How does a small protein grip a surface that mixes rings, hydroxyl groups and charges? Covering nonpolar atoms releases ordered water, but every polar group covered along with them loses its water and needs a new partner. That is the problem at our site, a patch of strands and loops on a bacterial cyclophilin-like domain-containing protein.

Here is the target: MKITINGRLFATTLADTPAAEALQQQLPLTVELRDYNRNEKVGPLPQALPANDEAVGRIETGDILLWRGNSLVIFYESFATPYRYTHLGKIDNAANLKATVGTGNVSVKLER

And here is our starting point, a helical minibinder of 68 residues: SIEEFRAALGEKLLKEVPEEYRAKFRIYWAISTDLFLAAVEVWNGDPEKIEKFFEGDRKRFLLETAAP

Predicted structure:
């Protein structure tokens, strides 16, 4: 899967989960994400995905997770968390992700 | 005790909740036991880090409760 954010293309590796398979079948998508906690961009998917929420313990920059079956989350910081998520995938090379997403809302294009 | 810490934290957080949402906050706090225990594990019982996390989670609760 590929993600375009502010004109920059990021390659991603999808997780081996039913949610990631279902997301793939909805592509191409444009998702409007807002900033939350200065470490993540989050926004609603047009359709809920089959969730299997698990403890993750630690978030890494570039992680792509599902919140409560209905929200796409892209993390641009690394930190510990007690929250549970469903795995969707990860950005393969996230080194420029934080600078690319900035501090405001972003529109992300997800495509095969 | 961990139970006394949780109870005291809940009452502390409640004070910053608008009056109209306090009843719903008490329900949210009652059902957040697993999240609280996960926070204790993640931060090895550090009360300041756990409190700071739940100040953020209270914001999430308010946003979701106020949504139409």
């Amino acid at each position: 899967m590929k993600i375009t954010i502010n004109g920059r293309l990021f390659a991603t590796t999808l997780a081996d989960t039913p949610a990631a398979e279902a997301l793939q079948q909805q592509l191409p998508l444009t998702v409007e994400l807002r900033d939350y906690n200065r470490n993540e961009k989050v926004g609603p998917l047009p359709q809920a995905l089959p969730a299997n929420d698990e403890a993750v313990g630690r978030i890494e920059t570039g992680d792509i997770l599902l919140w409560r079956g209905n929200s796409l989350v892209i993390f641009y910081e690394s930190f510990a968390t007690p929250y549970r998520y469903t795995h969707l995938g990860k950005i393969d090379n996230a080194a420029n992700l934080k600078a690319t997403v900035g501090t405001g809302n972003v529109s992300v294009k997800l495509e095969r | 005790s961990i139970e006394e810490f949780r109870a005291a934290l809940g009452e502390k957080l409640l004070k910053e909740v608008p009056e109209e949402y306090r009843a719903k906050f008490r329900i949210y706090w009652a059902i957040s036991t697993d999240l609280f225990l996960a926070a204790v594990e993640v931060w090895n019982g550090d009360p300041e880090k756990i409190e700071k996390f739940f100040e953020g989670d209270r914001k999430r609760f308010l946003l979701e409760t106020a949504a139409p």

Every structure and outcome we discuss is a prediction, with no measured affinity behind it.

The binder's second helix lies against the target loop carrying A80, T81, P82 and Y83. Its third helix meets that loop too, then runs toward target Y36, W67 and R68. We build each candidate on the best design so far and compare it with that design.

We begin with L to S at position 35, A to T at position 38 and R to H at position 60. In the second helix, L35 rests against target P82 and Y83, and A38 against P82. In the third, R60 lies on target W67, near the similarly charged R68. The modelled interaction gets much weaker. No reliable bound arrangement emerges, and we cannot divide the blame from this candidate alone.

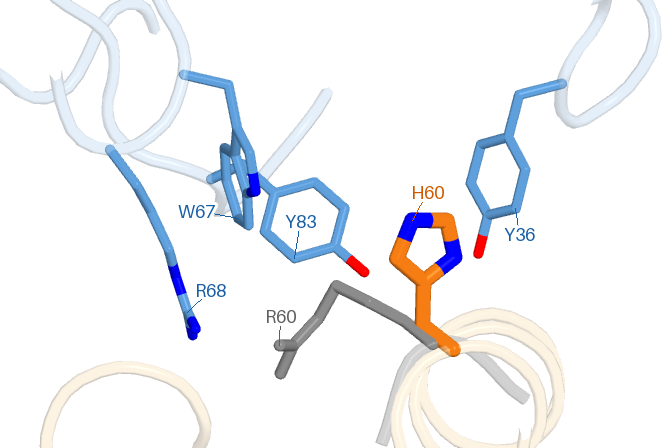
R to H at position 60, overlaid on the earlier pose, with the old side chain gray, the new one orange, and target Y36, W67, R68 and Y83 blue. The close-ups each come from a single predicted structure, whose polar contacts are dashed; some don't hold up in repeat predictions, and the text doesn't count them.

Now take L to S at position 35 by itself, replacing the leucine that touches target P82 and Y83. Again the modelled interaction is far weaker, and the binder has no dependable placement. So this substitution is enough, probably because small, polar serine cannot cover those rings.

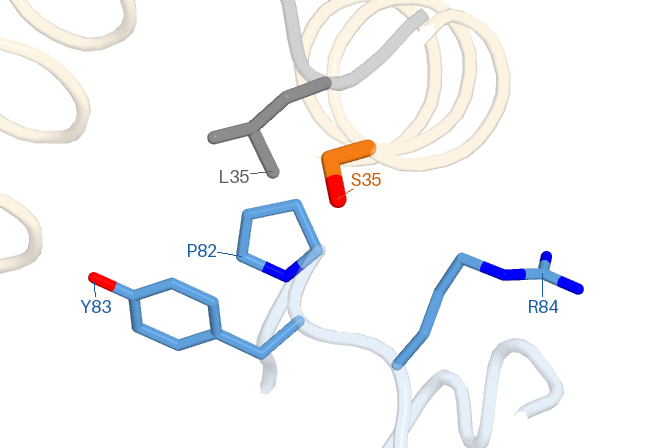
L to S at position 35, beside target P82, Y83 and R84.

The next candidate combines L to V at position 35, D to Y at position 57 and L to W at position 63. L35 meets target P82 and Y83, while in the third helix D57 hydrogen-bonds to Y83 and L63 grazes target Y36. Together they weaken the modelled interaction greatly. With the docking uncertain, we can only suspect valine's shorter reach, the loss of aspartate or crowding by the new rings.

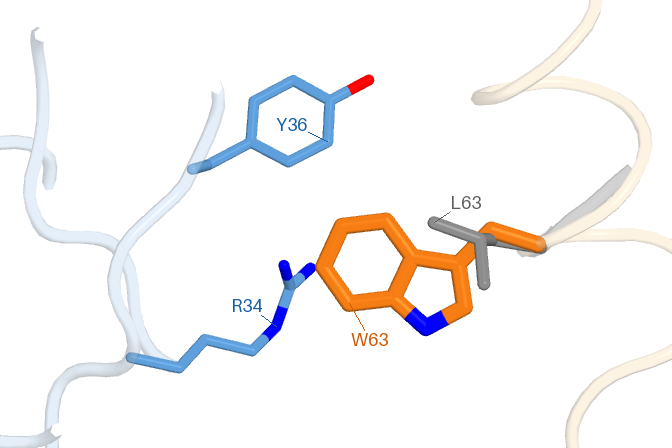
L to W at position 63, overlaid on the earlier pose, near target R34 and Y36.

What about R to K at position 60, where arginine contacts target W67 close to R68? The modelled interaction gets weaker. Lysine leaves both neighbours and leans on target Y36. The charge is unchanged, which suggests that arginine's flat guanidinium group offers something more, perhaps a good fit against an aromatic face.

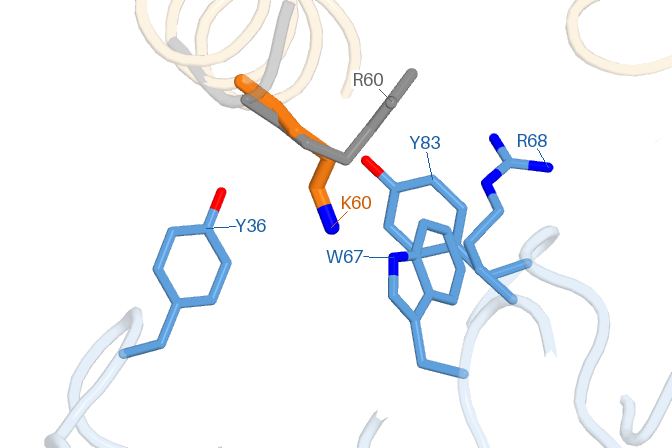
R to K at position 60, among target Y36, W67, R68 and Y83.

One helical turn along, we have L to D at position 63, where leucine only brushes target Y36. Here the modelled interaction gets stronger, and we carry D63 forward. Aspartate makes a hydrogen bond to Y36. A carboxylate is a natural partner for a tyrosine hydroxyl, so a directed bond has probably replaced a contact worth little.

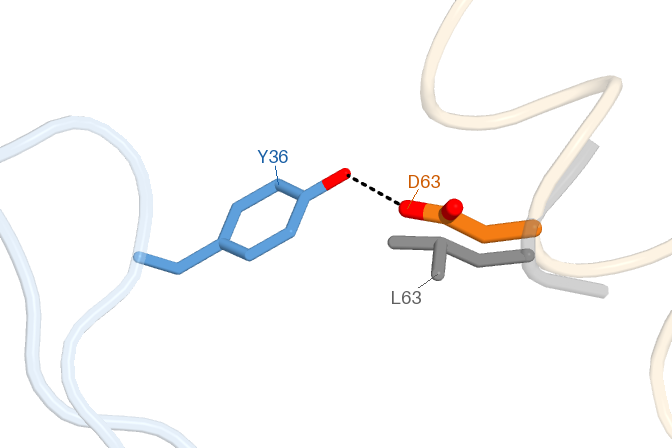
L to D at position 63, next to target Y36.

Back on the second helix, consider V to Q at position 42. This valine sits against target A80, T81 and P82. The result is a much weaker modelled interaction, without a convincing bound structure. A compact nonpolar side chain seems to fit this stretch of loop, whereas glutamine brings extra length and an amide that needs partners.

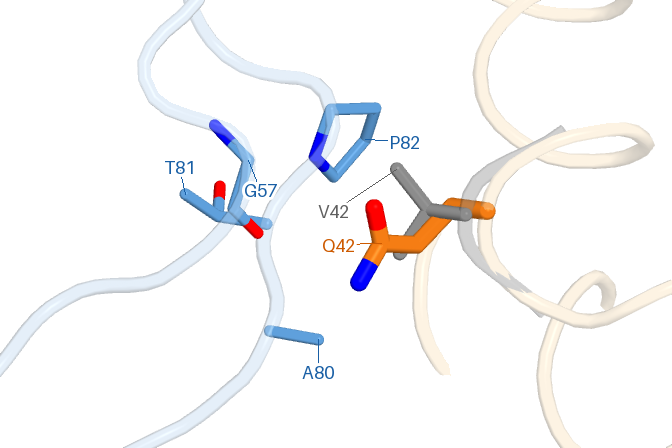
V to Q at position 42, overlaid on the earlier pose, with target G57, A80, T81 and P82.

Next comes P to E at position 47, a third-helix proline with no lasting target contact. The modelled interaction stays about the same, and we keep proline. Glutamate finds no steady partner either, which probably explains the indifference.

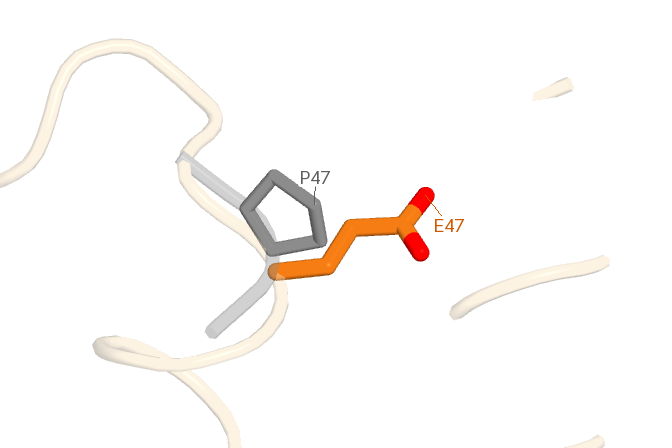
P to E at position 47, with no target residue close enough to draw.

Now P to E at position 47 comes with L to I at position 35 and V to L at position 40. Of the old residues, only L35 steadily touches the target, at P82 and Y83. This time the modelled interaction weakens. Isoleucine holds P82 but loses Y83, and the other new residues make no steady contact. Binder R60 gains packing with target Y36 and a salt bridge to target E40, escaping R68, and binder E64 hydrogen-bonds to target W67. Uncovering Y83 may outweigh all that, though isoleucine is not tested alone.

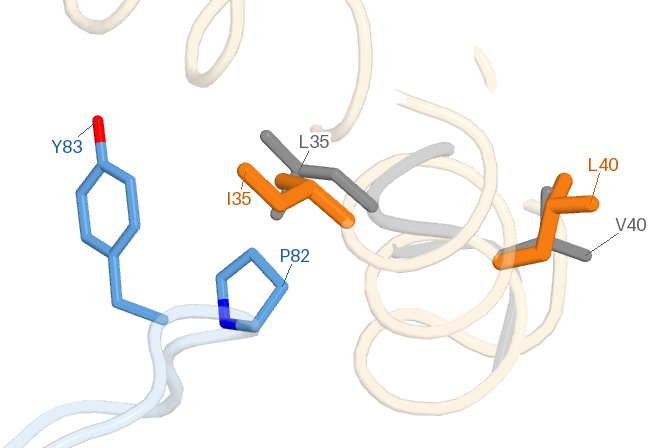
L to I at position 35 and V to L at position 40, with target P82 and Y83.

Let us turn to W to F at position 43, in the second helix. In the best design so far, this tryptophan touches target A80 and P82. We get a stronger modelled interaction, so F43 joins D63. Phenylalanine touches the same residues, so the contacts do not explain the gain. Perhaps the smaller ring sits more comfortably against the loop.

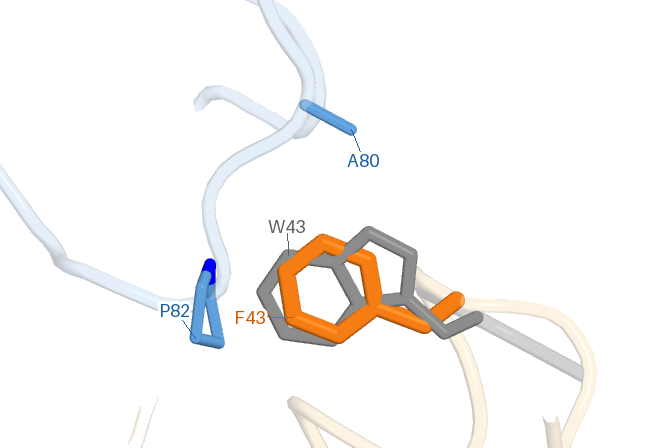
W to F at position 43, against target A80 and P82.

On the third helix we try F to M at position 53, whose ring lies against target P82 and Y83. The modelled interaction becomes far weaker. Methionine still reaches both, but binder A39 loses P82. Meanwhile binder K59 meets target Y36 and hydrogen-bonds to the backbone of target D35, and binder R60 leaves target R68 for a salt bridge with target E40. It looks as though a broad, rigid ring seats the binder in a way a flexible chain cannot.

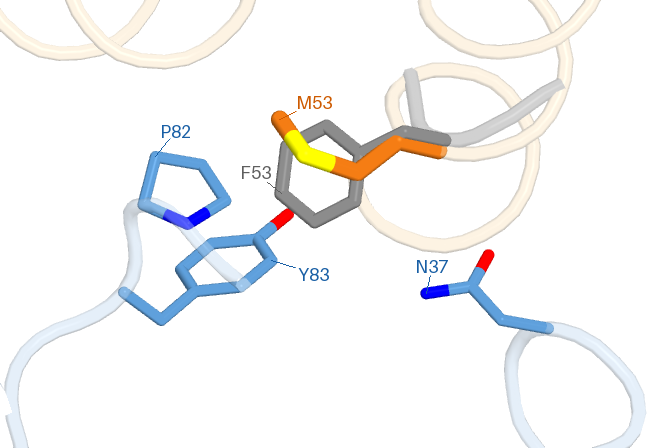
F to M at position 53, with the old binder overlaid on the new pose, near target N37, P82 and Y83.

Suppose we make L to Q at position 35, again replacing the leucine on target P82 and Y83. That weakens the modelled interaction. Glutamine keeps Y83 but lets go of P82. Binder R60 trades target R68 for a salt bridge to target E40, and binder E64 bonds to target W67, without making up the loss. Glutamine's length may preserve some of the cover that serine cannot provide.

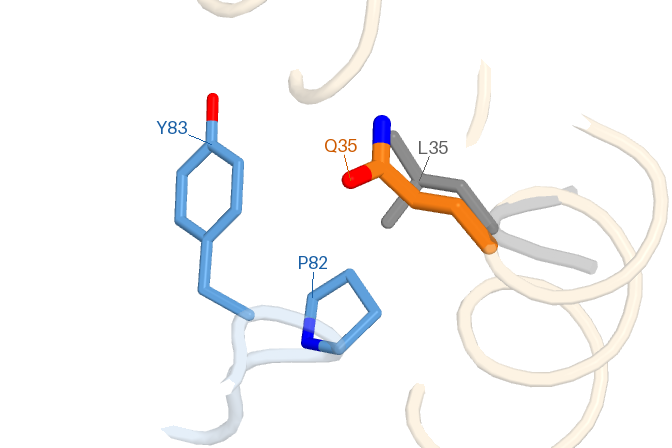
L to Q at position 35, beside target P82 and Y83.

Our next candidate is F to L at position 53, exchanging the ring on target P82 and Y83 for a branched chain. The modelled interaction gets much weaker, and the binder's placement becomes uncertain. Like methionine, leucine is nonpolar, so greasiness alone appears insufficient here.

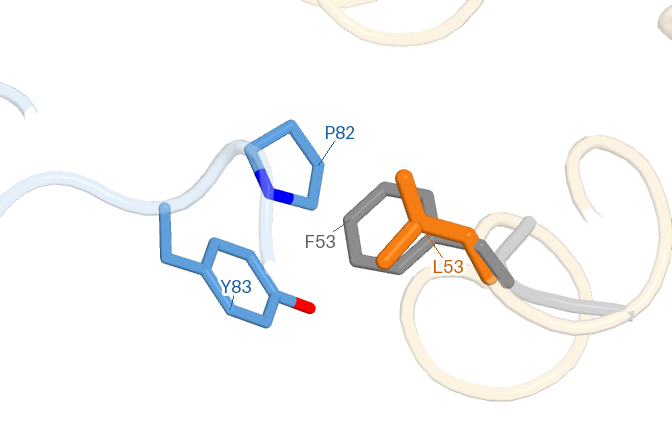
F to L at position 53, overlaid on the earlier pose, with target P82 and Y83.

Now for R to Y at position 60, the arginine on target W67 and near R68. A far weaker modelled interaction follows. Tyrosine still touches W67 and removes the like-charge pairing, but binder D63 loses its hydrogen bond to target Y36. The stiff ring may disturb a corner that arginine, with its flat tip on a flexible stem, can adapt to.

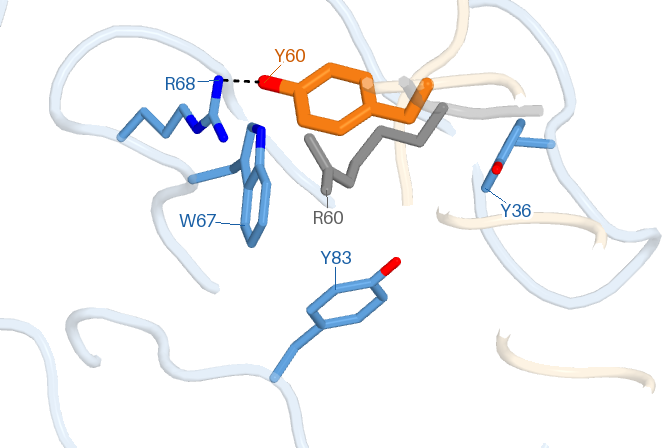
R to Y at position 60, among target Y36, W67, R68 and Y83.

What does D to Y at position 57 do alone? The aspartate both touches target Y83 and hydrogen-bonds to it. The modelled interaction comes out weaker. Tyrosine keeps the packing without the bond, while binder R60 gains contact with Y83 and moves clear of target R68. The missing hydrogen bond is the likely cost.

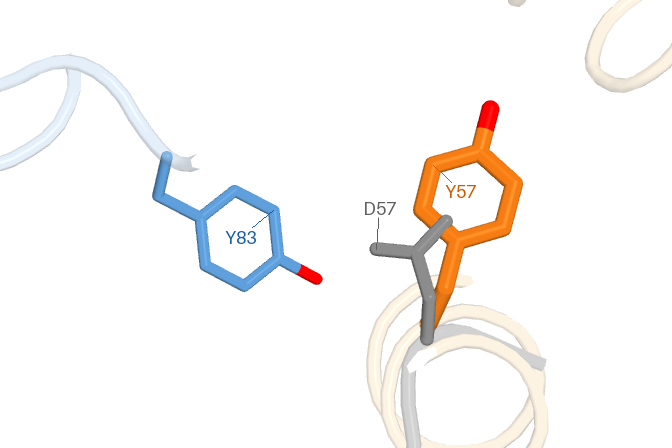
D to Y at position 57, next to target Y83.

We then combine L to F at position 35, F to S at position 53 and R to Y at position 60. L35 and F53 share target P82 and Y83, and R60 rests on target W67. The modelled interaction weakens sharply, leaving no trustworthy complex to inspect. Tyrosine at 60 is already costly alone, and losing the ring at 53 probably hurts too. We cannot separate the effect of F35.

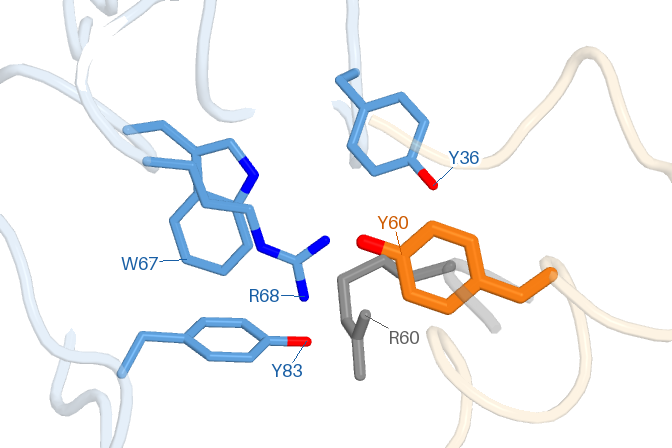
R to Y at position 60, overlaid on the earlier pose, with target Y36, W67, R68 and Y83.

Another candidate brings P to E at position 47, E to L at position 55 and R to F at position 58. None of these third-helix residues steadily touches the target. The modelled interaction is weaker. Their replacements make no regular contact either, yet the bond from binder D63 to target Y36 disappears. An indirect shift of the helix is possible, though we cannot assign it to one substitution.

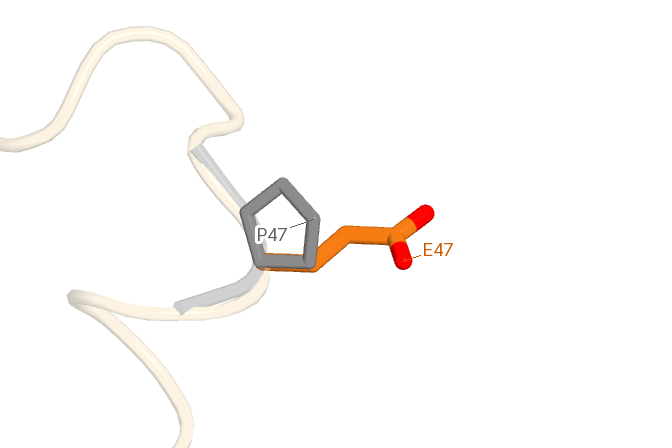
P to E at position 47, with no target residue near enough to show.

Consider E to A at position 4, K to D at position 24 and F to A at position 53. Only F53 has steady target partners, P82 and Y83. We see a much weaker modelled interaction and no settled way of docking. Given the other results at 53, cutting its ring down to a methyl group is the leading suspect.

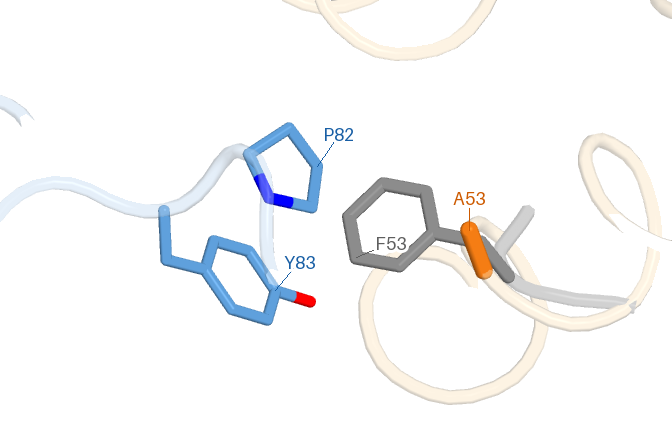
F to A at position 53, overlaid on the earlier pose, beside target P82 and Y83.

With L to D at position 35, we exchange the leucine on target P82 and Y83 for an acid. The modelled interaction gets far weaker, and no credible pose remains. Aspartate is probably too short to cover the rings, and burying its charge against them would be expensive.

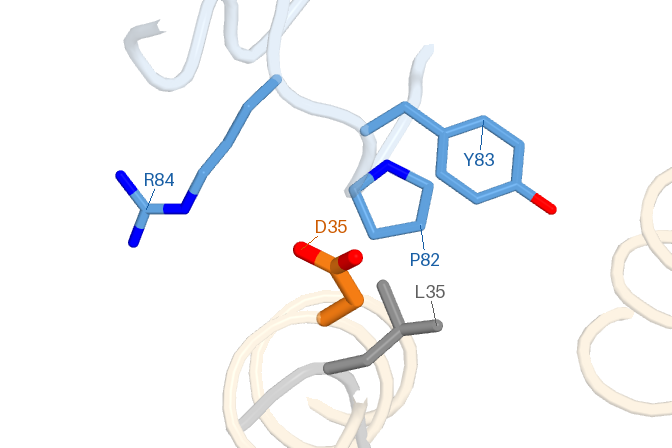
L to D at position 35, near target P82, Y83 and R84.

Now take I to Q at position 31, T to R at position 33 and P to Q at position 68. The first two lie in the second helix and the other ends the chain, all without steady target contact. The modelled interaction gets stronger, and we keep all three. The new residues make no lasting contact either, so the interface offers no explanation. A more polar surface might help, but no single substitution can take the credit.

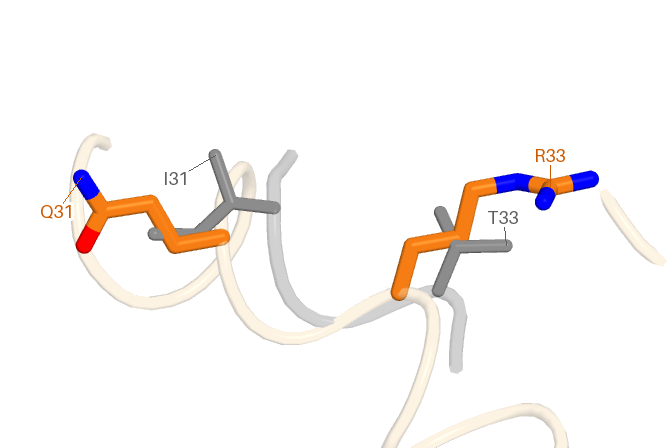
I to Q at position 31 and T to R at position 33, with no target residue close enough to draw.

That candidate is our best overall. It carries Q31, R33, F43, D63 and Q68, its interface is predicted with confidence, and its modelled interaction is much stronger than that of the start.

Here is its sequence: SIEEFRAALGEKLLKEVPEEYRAKFRIYWAQSRDLFLAAVEVFNGDPEKIEKFFEGDRKRFLDETAAQ

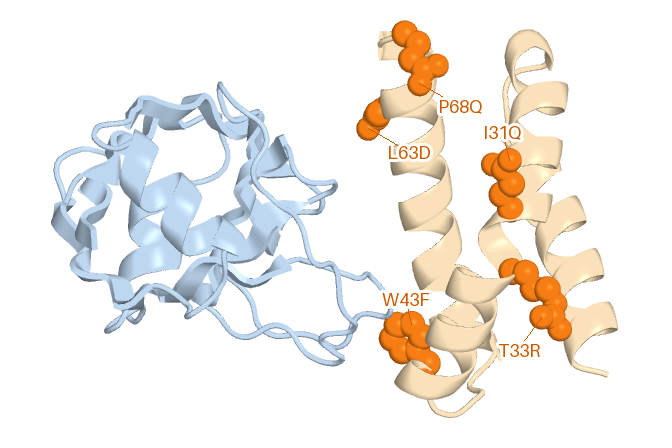
The whole final complex, with the target pale blue, the binder pale orange and side chains that differ from the start as orange spheres.

So what does this target want? The predictions favor close nonpolar cover around its P82, supplied by binder L35, A38, A39, V42, F43 and F53. They prefer leucine at 35 and phenylalanine at 53, each spanning target P82 and Y83, along with compact valine at 42 and phenylalanine over tryptophan at 43. Beside that patch, they favor aspartates at 57 and 63, hydrogen-bonding to target Y83 and Y36 respectively, and arginine at 60, which lies against target Y36 and W67 and makes a backbone hydrogen bond with Y36.

They advise against polar residues at 35 and 42, against giving up the ring at 53, and against replacing R60 merely because target R68 is nearby. And in these models, extra salt bridges and hydrogen bonds elsewhere do not make up for poorer packing on target P82 and Y83.